User: What is the target, and where on it is the site?

Reply: It is a Phyllobacteriaceae protein with a helix-turn-helix domain resembling InsJ of insertion element IS150; the sequence may cover just one domain. The site spans helices and adjoining loops, mixing hydrophobic, polar and charged residues. Every structure and binding effect described here is predicted by computation, not measured.

User: Here is the target: MPNQKPLTLKQAAGIAGVSPDTVARWCKRYGIGKQLHTKAPWRVDPDGLAIVAAGDAAALKEYGGSNQ

And the starting nanobody: QVQLQESGGGLVQAGGSLRLSCTASGRDFSTYPMGWFRQAPGKDREFVAAININGETIDNAGSVKGRFTISRDNAKNTVYLQMNSLKPEDTAVYYCAAEKLPLAPGSDPEFYWGQGTQVTVSS

Structure prediction before any mutation:
Amino acid sequence: MPNQKPLTLKQAAGIAGVSPDTVARWCKRYGIGKQLHTKAPWRVDPDGLAIVAAGDAAALKEYGGSNQ
Amino acid sequence: QVQLQESGGGLVQAGGSLRLSCTASGRDFSTYPMGWFRQAPGKDREFVAAININGETIDNAGSVKGRFTISRDNAKNTVYLQMNSLKPEDTAVYYCAAEKLPLAPGSDPEFYWGQGTQVTVSS
């Protein structure tokens, strides 16, 4: 299993090769990140980031089913 | 690929309610963030509401907050828009949209669109 340490938006953006705004969009659309409250820093799940960045629909379906 | 078909539009008096449905055909509905947009006569299409793949509301347009609720049922491949306290200004063709997974990092989002359903709110 991959490491469970969450990423900041900047770290996730660097890994995925996209802007931090793109990562924030993915967090909202795909649930790959969490905020403690509205406007708090995002905490991005590295496994979810990799799935969305790869466009892997099958993995995303499994990821969504196990995430709450 | 996914094909979207809206239903539930019609004529309703101001203050009334309607529930729109959008049924998707194709695979992997549960992986698509979904949204509703509308286009009034002579105006540009505008955002109404969006829901993520986990069934959590992403956002609502300010003009519909507190009145419209987006929801989804992945087992039925269906997304809904519950519209309450309707106003004549809500008159528009309502479109369902499904956001495609990014094909490459950083690419602009692309959407599948439904054909639209007419909602008319009379005074």

Numbering runs sequentially along each chain, without an antibody scheme. What do the binder mutations Thr31→Leu in CDR1 and Ile58→Trp in CDR2 do?

Reply: The variant underperforms the start in silico. Neither can be placed reliably on the target, so contacts cannot explain why. The start remains the current lead.

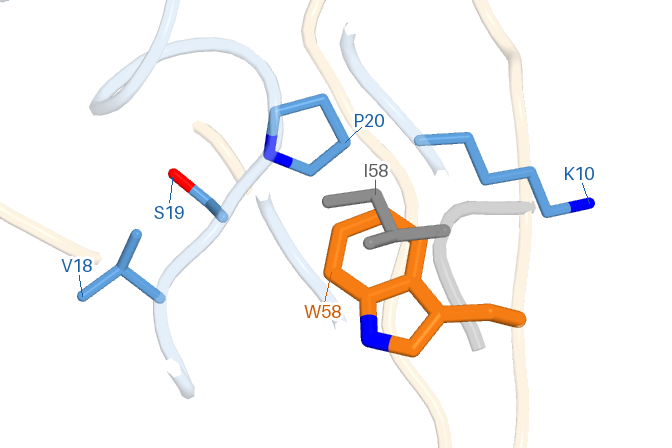
Ile58→Trp near target Lys10, Val18, Ser19 and Pro20, with the old binder overlaid on the new pose (old side chain gray, new orange, target blue). Dashes in these pictures mark polar contacts in a single prediction; the description keeps to bonds found in a majority of the models.

User: What about Thr31→Trp and Ile53→Glu, with Pro102→Trp and Pro109→Trp in CDR3?

Reply: This is also predicted to bind worse than the start. Tryptophans offer plenty of surface to bury, but still no dependable binding arrangement emerges.

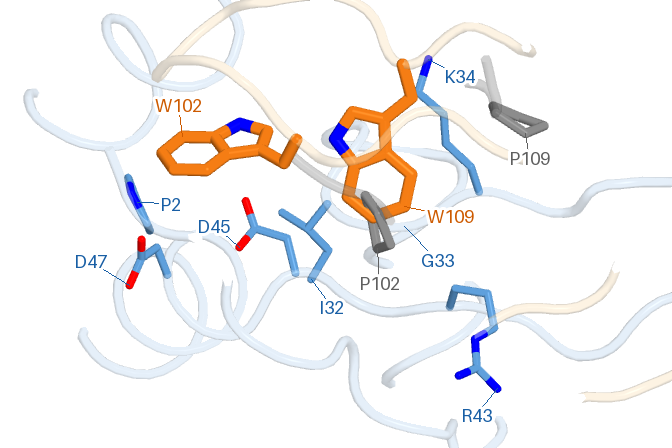
Pro102→Trp and Pro109→Trp near target Ile32, Lys34, Arg43 and Asp45, with the old binder overlaid on the new pose.

User: And Thr31→Val with Leu103→Gly?

Reply: The predicted effect is positive, making this the current lead. A defined pose appears, with binder Val31 against target Leu60 and Lys61. Replacing threonine's hydroxyl with a methyl plausibly suits leucine and the hydrocarbon stem of lysine. Gly103 in CDR3 makes no consistent contact, though it may free the loop, so the credit cannot be divided.

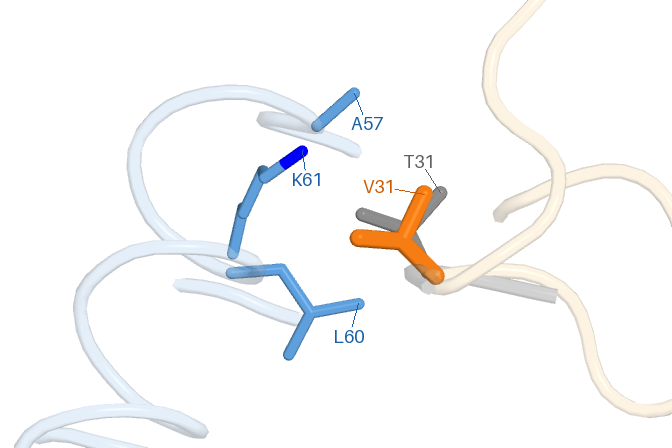
Thr31→Val beside target Ala57, Leu60 and Lys61.

User: Building on that, what does Asn54→Met do in CDR2?

Reply: It is predicted to stabilize the complex and is kept. Binder Asn54 hydrogen-bonds to target Gln68, whereas methionine lies against target Tyr30 and Gly31. Flexible, nonpolar packing may be worth more than a hydrogen bond to the chain's end.

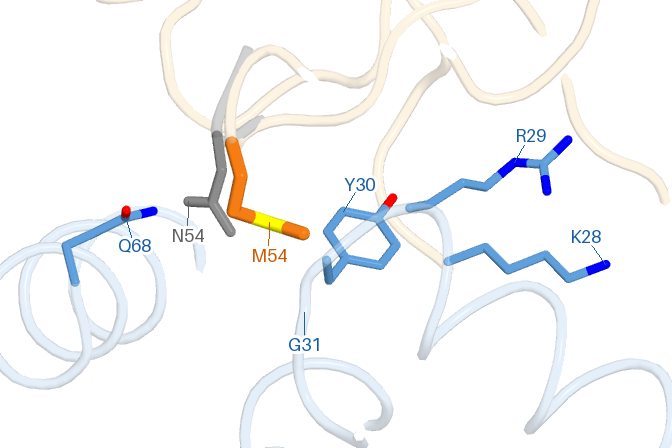
Asn54→Met with target Tyr30, Gly31 and Gln68.

User: How does Ile53→Leu with Pro102→Arg fare?

Reply: It is far less likely to bind, by the model. In the current lead, Ile53 shares a backbone hydrogen bond with target Arg29 and rests on Tyr30 and Leu60, while binder Pro102 meets target Trp26 and Val52. The variant has no reliable pose. Altered branching, or a charge in a hydrophobic patch, could be responsible.

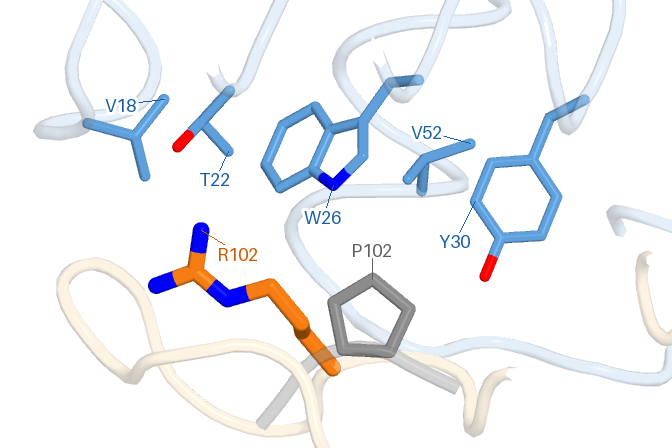
Pro102→Arg near target Trp26, Tyr30 and Val52.

User: What about Pro102→Lys alone?

Reply: Predicted binding is worse. The packing against target Trp26 disappears, and lysine only grazes Val52, Ala53 and Gly55. This suggests that proline's compact ring fits the patch, and perhaps also holds CDR3 in shape.

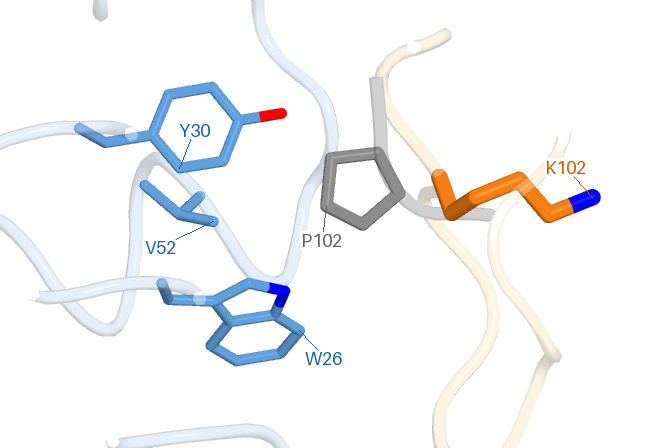
Pro102→Lys beside target Trp26, Tyr30 and Val52.

User: Suppose Asn52→Ser, Ile58→Gly, Glu99→His and Leu101→Met come together?

Reply: The predicted effect is strongly negative. In the current lead, Asn52 hydrogen-bonds to the backbone of target Lys28. Binder Asn52 and Ile58 flank target Arg29, which forms a salt bridge with binder Glu99, while binder Leu101 covers target Tyr30, Gly55 and Ala57. The variant cannot be placed with confidence. Dismantling the arginine's surroundings is a plausible cause, but no mutation is isolated.

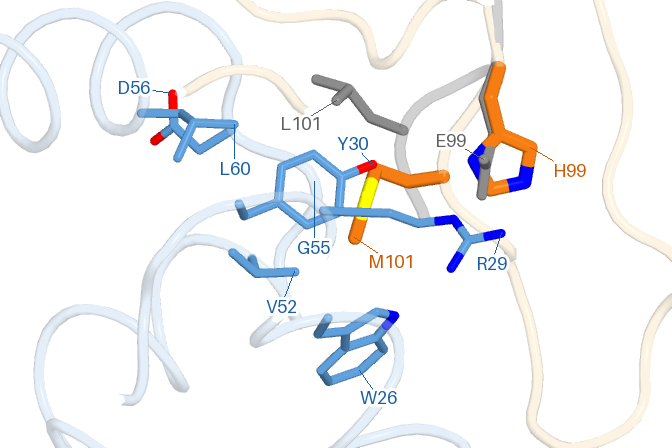
Leu101→Met and Glu99→His near target Trp26, Arg29 and Tyr30, with the variant overlaid on the earlier pose.

User: What happens with Pro105→Gly and Ser107→Glu in CDR3?

Reply: The pair outperforms the current lead in silico and is carried forward. Glycine gives up proline's faint contact with target Ala16, Gly17 and Val18. Where serine has no stable partner, binder Glu107 lies on target Val18 and hydrogen-bonds to Ser19, including its backbone, and Thr22. A carboxylate is a good acceptor for hydroxyls and backbone amides, though glycine's flexibility may contribute too. Binder Met54 also reaches target Gln68.

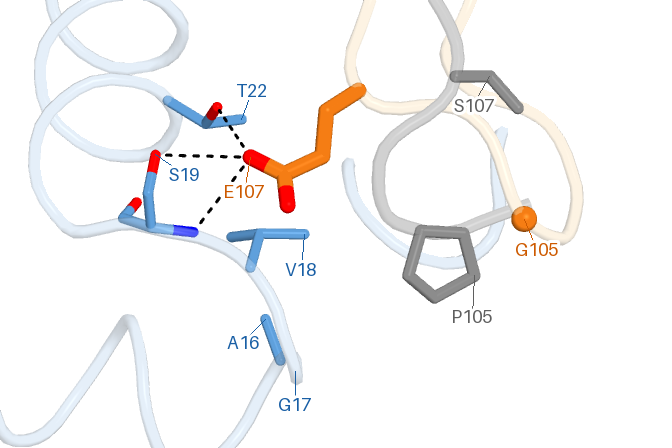
Ser107→Glu and Pro105→Gly with target Ala16, Gly17, Val18, Ser19 and Thr22.

User: And Asn52→Tyr in CDR2?

Reply: It is predicted to destabilize the complex greatly. Tyrosine contacts target Lys28 and Arg29 but lacks asparagine's hydrogen bond to the backbone. Binder Met54, Ile58 and Glu99 also lose their respective contacts with target Gln68, Arg29 and Arg25, suggesting that the bulky ring disturbs the wider interface.

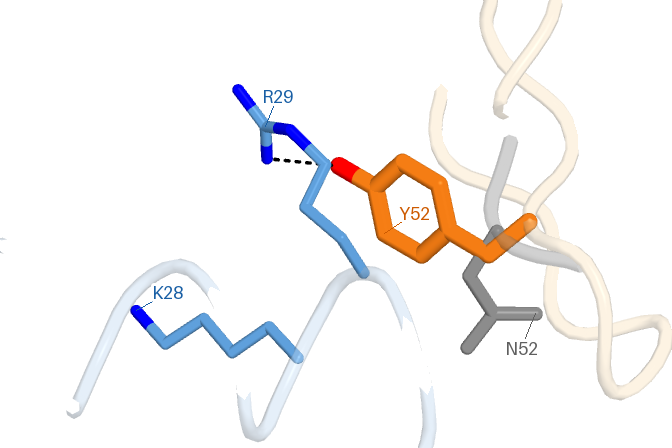
Asn52→Tyr beside target Lys28 and Arg29.

User: What of Pro33→Phe in CDR1 with Ile58→Thr?

Reply: That variant is predicted to bind worse. Phenylalanine meets target Arg29 and Tyr30, as proline does, but threonine loses Arg29 and only brushes Lys28. Binder Met54 leaves target Gln68, and binder Glu107 loses its bond to the target Ser19 side chain. Reduced nonpolar cover for the arginine may matter, though either mutation could be responsible.

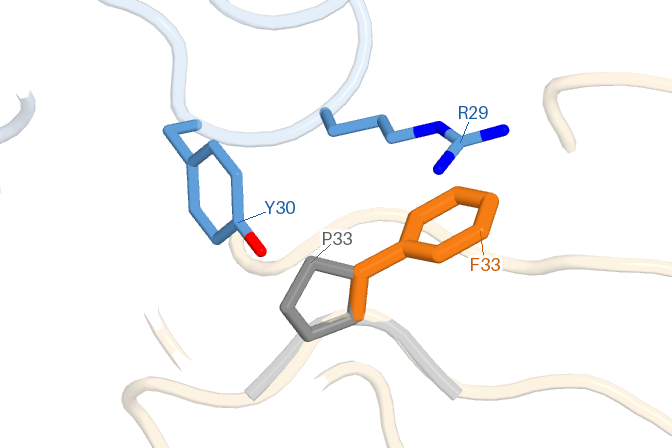
Pro33→Phe beside target Arg29 and Tyr30.

User: How about Asp28→Glu in CDR1 with Met54→His?

Reply: It underperforms in silico. Binder Asp28 forms a salt bridge with target Lys61, but the longer glutamate only skims Ala57 and Lys61. Histidine hydrogen-bonds to target Gln68 and the Tyr30 backbone, and contacts Gly64. Those additions apparently do not repay the loss of the salt bridge, the methionine, or both.

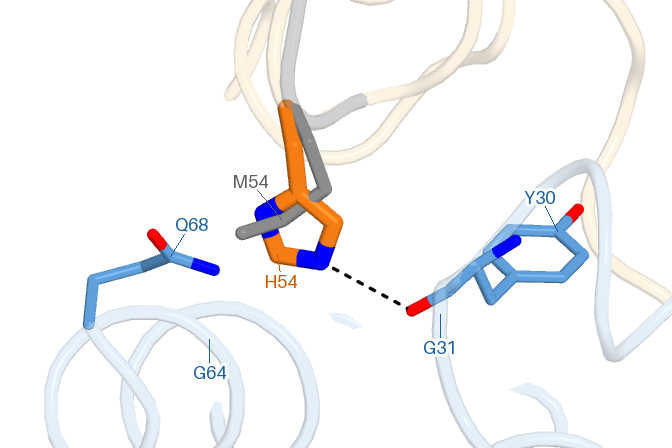
Met54→His with target Tyr30, Gly31, Gly64 and Gln68.

User: And Met54→Arg by itself?

Reply: The model makes binding less likely. Arginine rests on target Gly31 instead of Gln68. A positive charge may be unwelcome near target Lys28 and Arg29, although the contacts do not establish that.

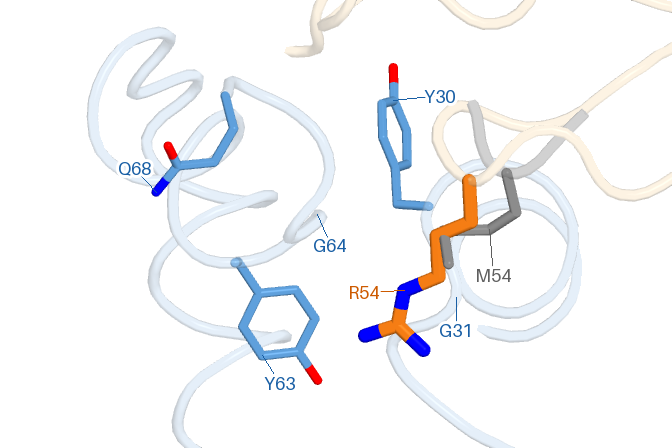
Met54→Arg with target Tyr30, Gly31, Tyr63 and Gln68.

User: What do Val31→Tyr and Pro102→Val do?

Reply: Together they are predicted to bind far worse. Binder Val31 nestles among target Ala57, Leu60 and Lys61, while tyrosine keeps only Lys61. Binder Val102 loses proline's hold on target Trp26, Tyr30 and Val52. CDR3 seems to shift: its Leu101 and Ala104 gain target Val52 and Ala53, but its Glu107 and Pro109 lose target Ser19 and Arg25. Hydrophobicity without the matching shape appears insufficient.

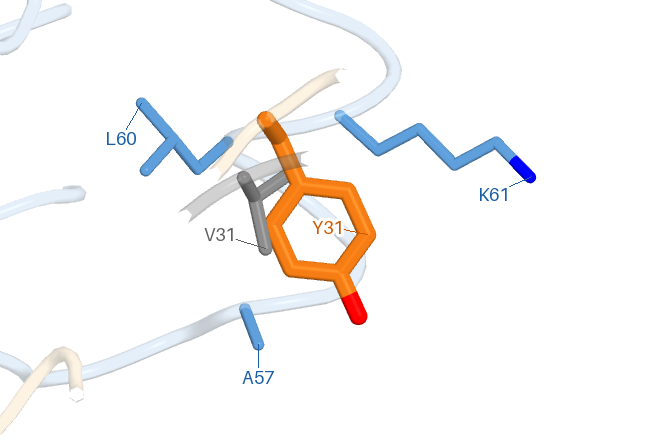
Val31→Tyr beside target Ala57, Leu60 and Lys61.

User: What about Ala104→Tyr in CDR3?

Reply: Predicted binding is essentially unchanged, and the current lead stays. Neither residue engages the target consistently, so the ring seems to have nothing to work with here. Binder Met54 loses target Gln68 at little apparent cost.

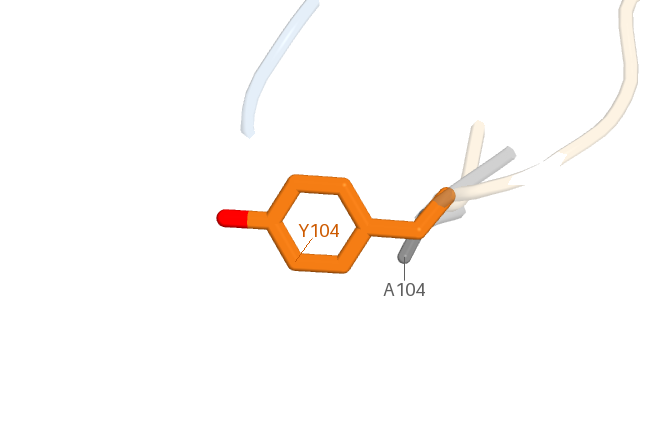
Ala104→Tyr, with no target residue close enough to draw.

User: And Leu101→Asn with Glu107→Tyr?

Reply: The predicted effect is large and negative. Asparagine trades leucine's packing against target Tyr30, Gly55 and Ala57 for a hydrogen bond to Tyr30. Tyrosine forfeits glutamate's network at target Val18, Ser19 and Thr22. Either loss could matter, and new packing, of binder Met54 on target Tyr63 and Gly64 and binder Glu99 on target Arg29, does not compensate.

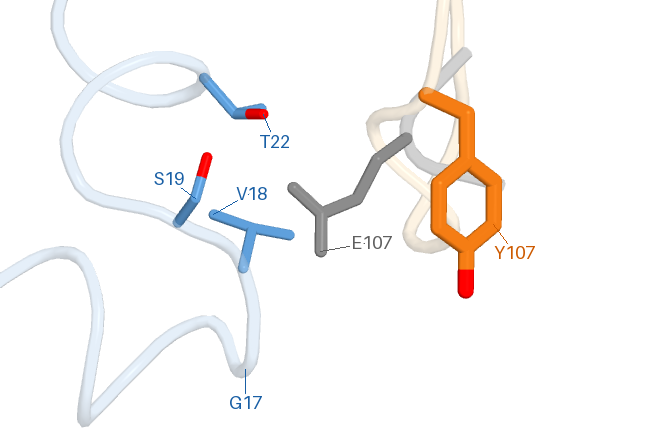
Glu107→Tyr near target Gly17, Val18, Ser19 and Thr22.

User: How does Ile58→Leu compare?

Reply: It performs about the same in silico and is not adopted. Leucine keeps target Arg29 and adds Lys28, while binder Met54 slips off target Gln68. Either isomer seems able to cover the arginine's stem.

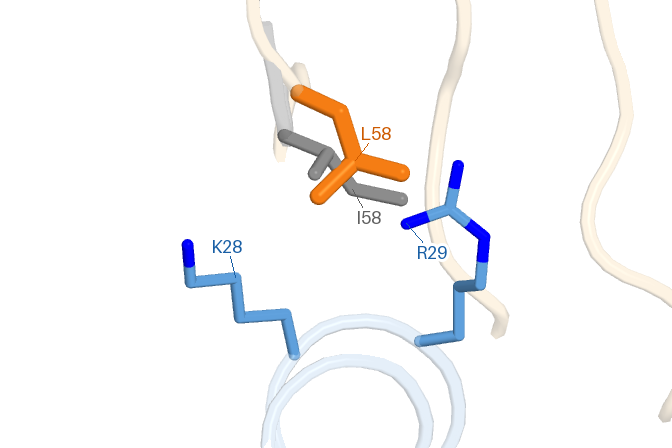
Ile58→Leu beside target Lys28 and Arg29.

User: What about Asp28→Thr, Met54→Asn, Ile58→Leu and Glu107→Asp?

Reply: The combination is predicted to destabilize the complex. Threonine loses the salt bridge to target Lys61, and asparagine makes only glancing contact with target Tyr30, Gly31 and Gly64. Aspartate retains glutamate's contacts, and leucine, neutral alone, again covers target Lys28 and Arg29. Suspicion therefore falls on binder positions 28 and 54, without proof.

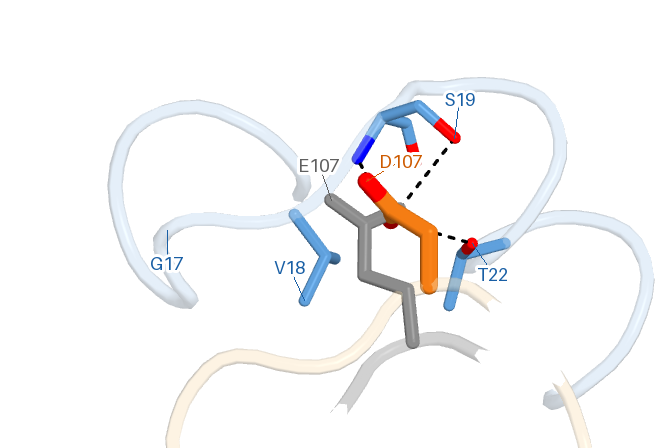
Glu107→Asp near target Gly17, Val18, Ser19 and Thr22.

User: And the reversions Val31→Thr and Met54→Asn?

Reply: They leave the nanobody less likely to bind, by the model. Threonine keeps target Leu60 and Lys61 but loses Ala57, and asparagine scarcely reaches target Tyr30, Gly31 and Gln68. This fits a preference for nonpolar side chains at these positions, though their shares are unknown.

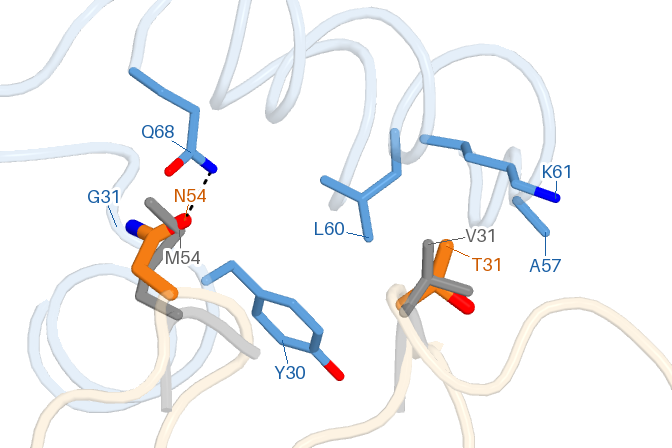
Val31→Thr and Met54→Asn with target Tyr30, Gly31, Ala57, Leu60, Lys61 and Gln68.

User: What do Ile58→Leu, Ala104→Tyr, Gly106→Arg and Pro109→Leu do together?

Reply: This variant is predicted to bind better and becomes the current lead. Unlike alanine, binder Tyr104 settles on target Ala16, Ala53 and Ala54, whose small side chains plausibly leave room for a ring. Backbone hydrogen bonds join binder Tyr104 to target Ala53 and binder Gly105 to target Ala16.

Binder Arg106 lightly touches target Val18, Thr22 and Trp26, where glycine has no lasting contact. Binder Leu109 keeps proline's contact with target Arg25, and binder Leu58 spans target Lys28 and Arg29. Binder Glu99 loses its salt bridge to target Arg25 but gains packing on Arg29, as binder Glu107 does on target Ser19. Since Tyr104 and Leu58 are each neutral alone, the mutations at 106 or 109 may reposition CDR3 so that the tyrosine engages, but no variant isolates this.

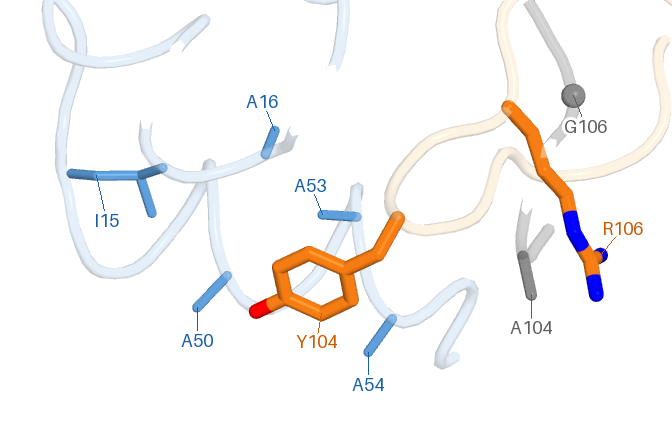
Ala104→Tyr and Gly106→Arg with target Ile15, Ala16, Ala50, Ala53 and Ala54, the old binder overlaid on the new pose.

User: Which design is best overall?

Reply: That variant, which far outperforms the start in silico and has a confidently predicted interface. It carries Thr31→Val, Asn54→Met, Ile58→Leu, Leu103→Gly, Ala104→Tyr, Pro105→Gly, Gly106→Arg, Ser107→Glu and Pro109→Leu.

Its sequence is: QVQLQESGGGLVQAGGSLRLSCTASGRDFSVYPMGWFRQAPGKDREFVAAINIMGETLDNAGSVKGRFTISRDNAKNTVYLQMNSLKPEDTAVYYCAAEKLPGYGREDLEFYWGQGTQVTVSS

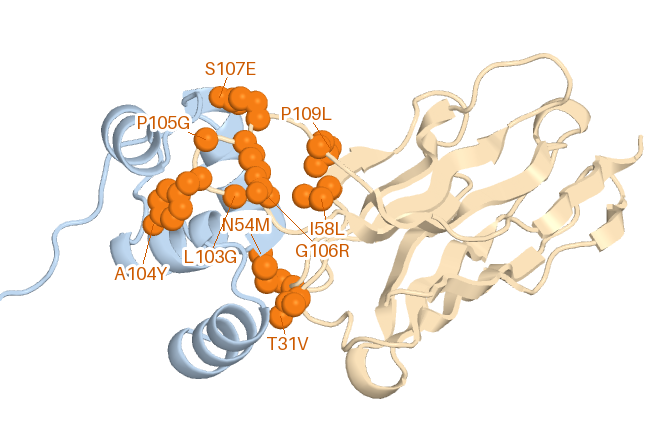
The whole complex, with the target pale blue, the binder pale orange and side chains that differ from the start as orange spheres.

User: So what does this target want from a binder?

Reply: The predictions favor a close fit around target Arg29 and Tyr30. The binder surrounds the arginine with Pro33, a small hydrogen-bonding Asn52, the backbone of Ile53, isoleucine or leucine at 58, and an acidic Glu99. Nonpolar binder residues cover the neighboring surface: Ile53, Met54 and Leu101 around target Tyr30, Val31 on target Leu60, and Pro102 on target Trp26 and Val52.

They also favor acids at the edges, with binder Asp28 facing target Lys61 and a carboxylate at binder 107 facing target Ser19 and Thr22. Binder Tyr104 can cover the target's alanine patch, but does so only alongside other mutations.

The predictions argue against a bulky ring at binder 52 and positive charges at 54 or 102. Less certainly, because those mutations come in combinations, they disfavor large residues at 31, shrinking 58, making 101 polar, replacing Asp28 or removing the acid at 107.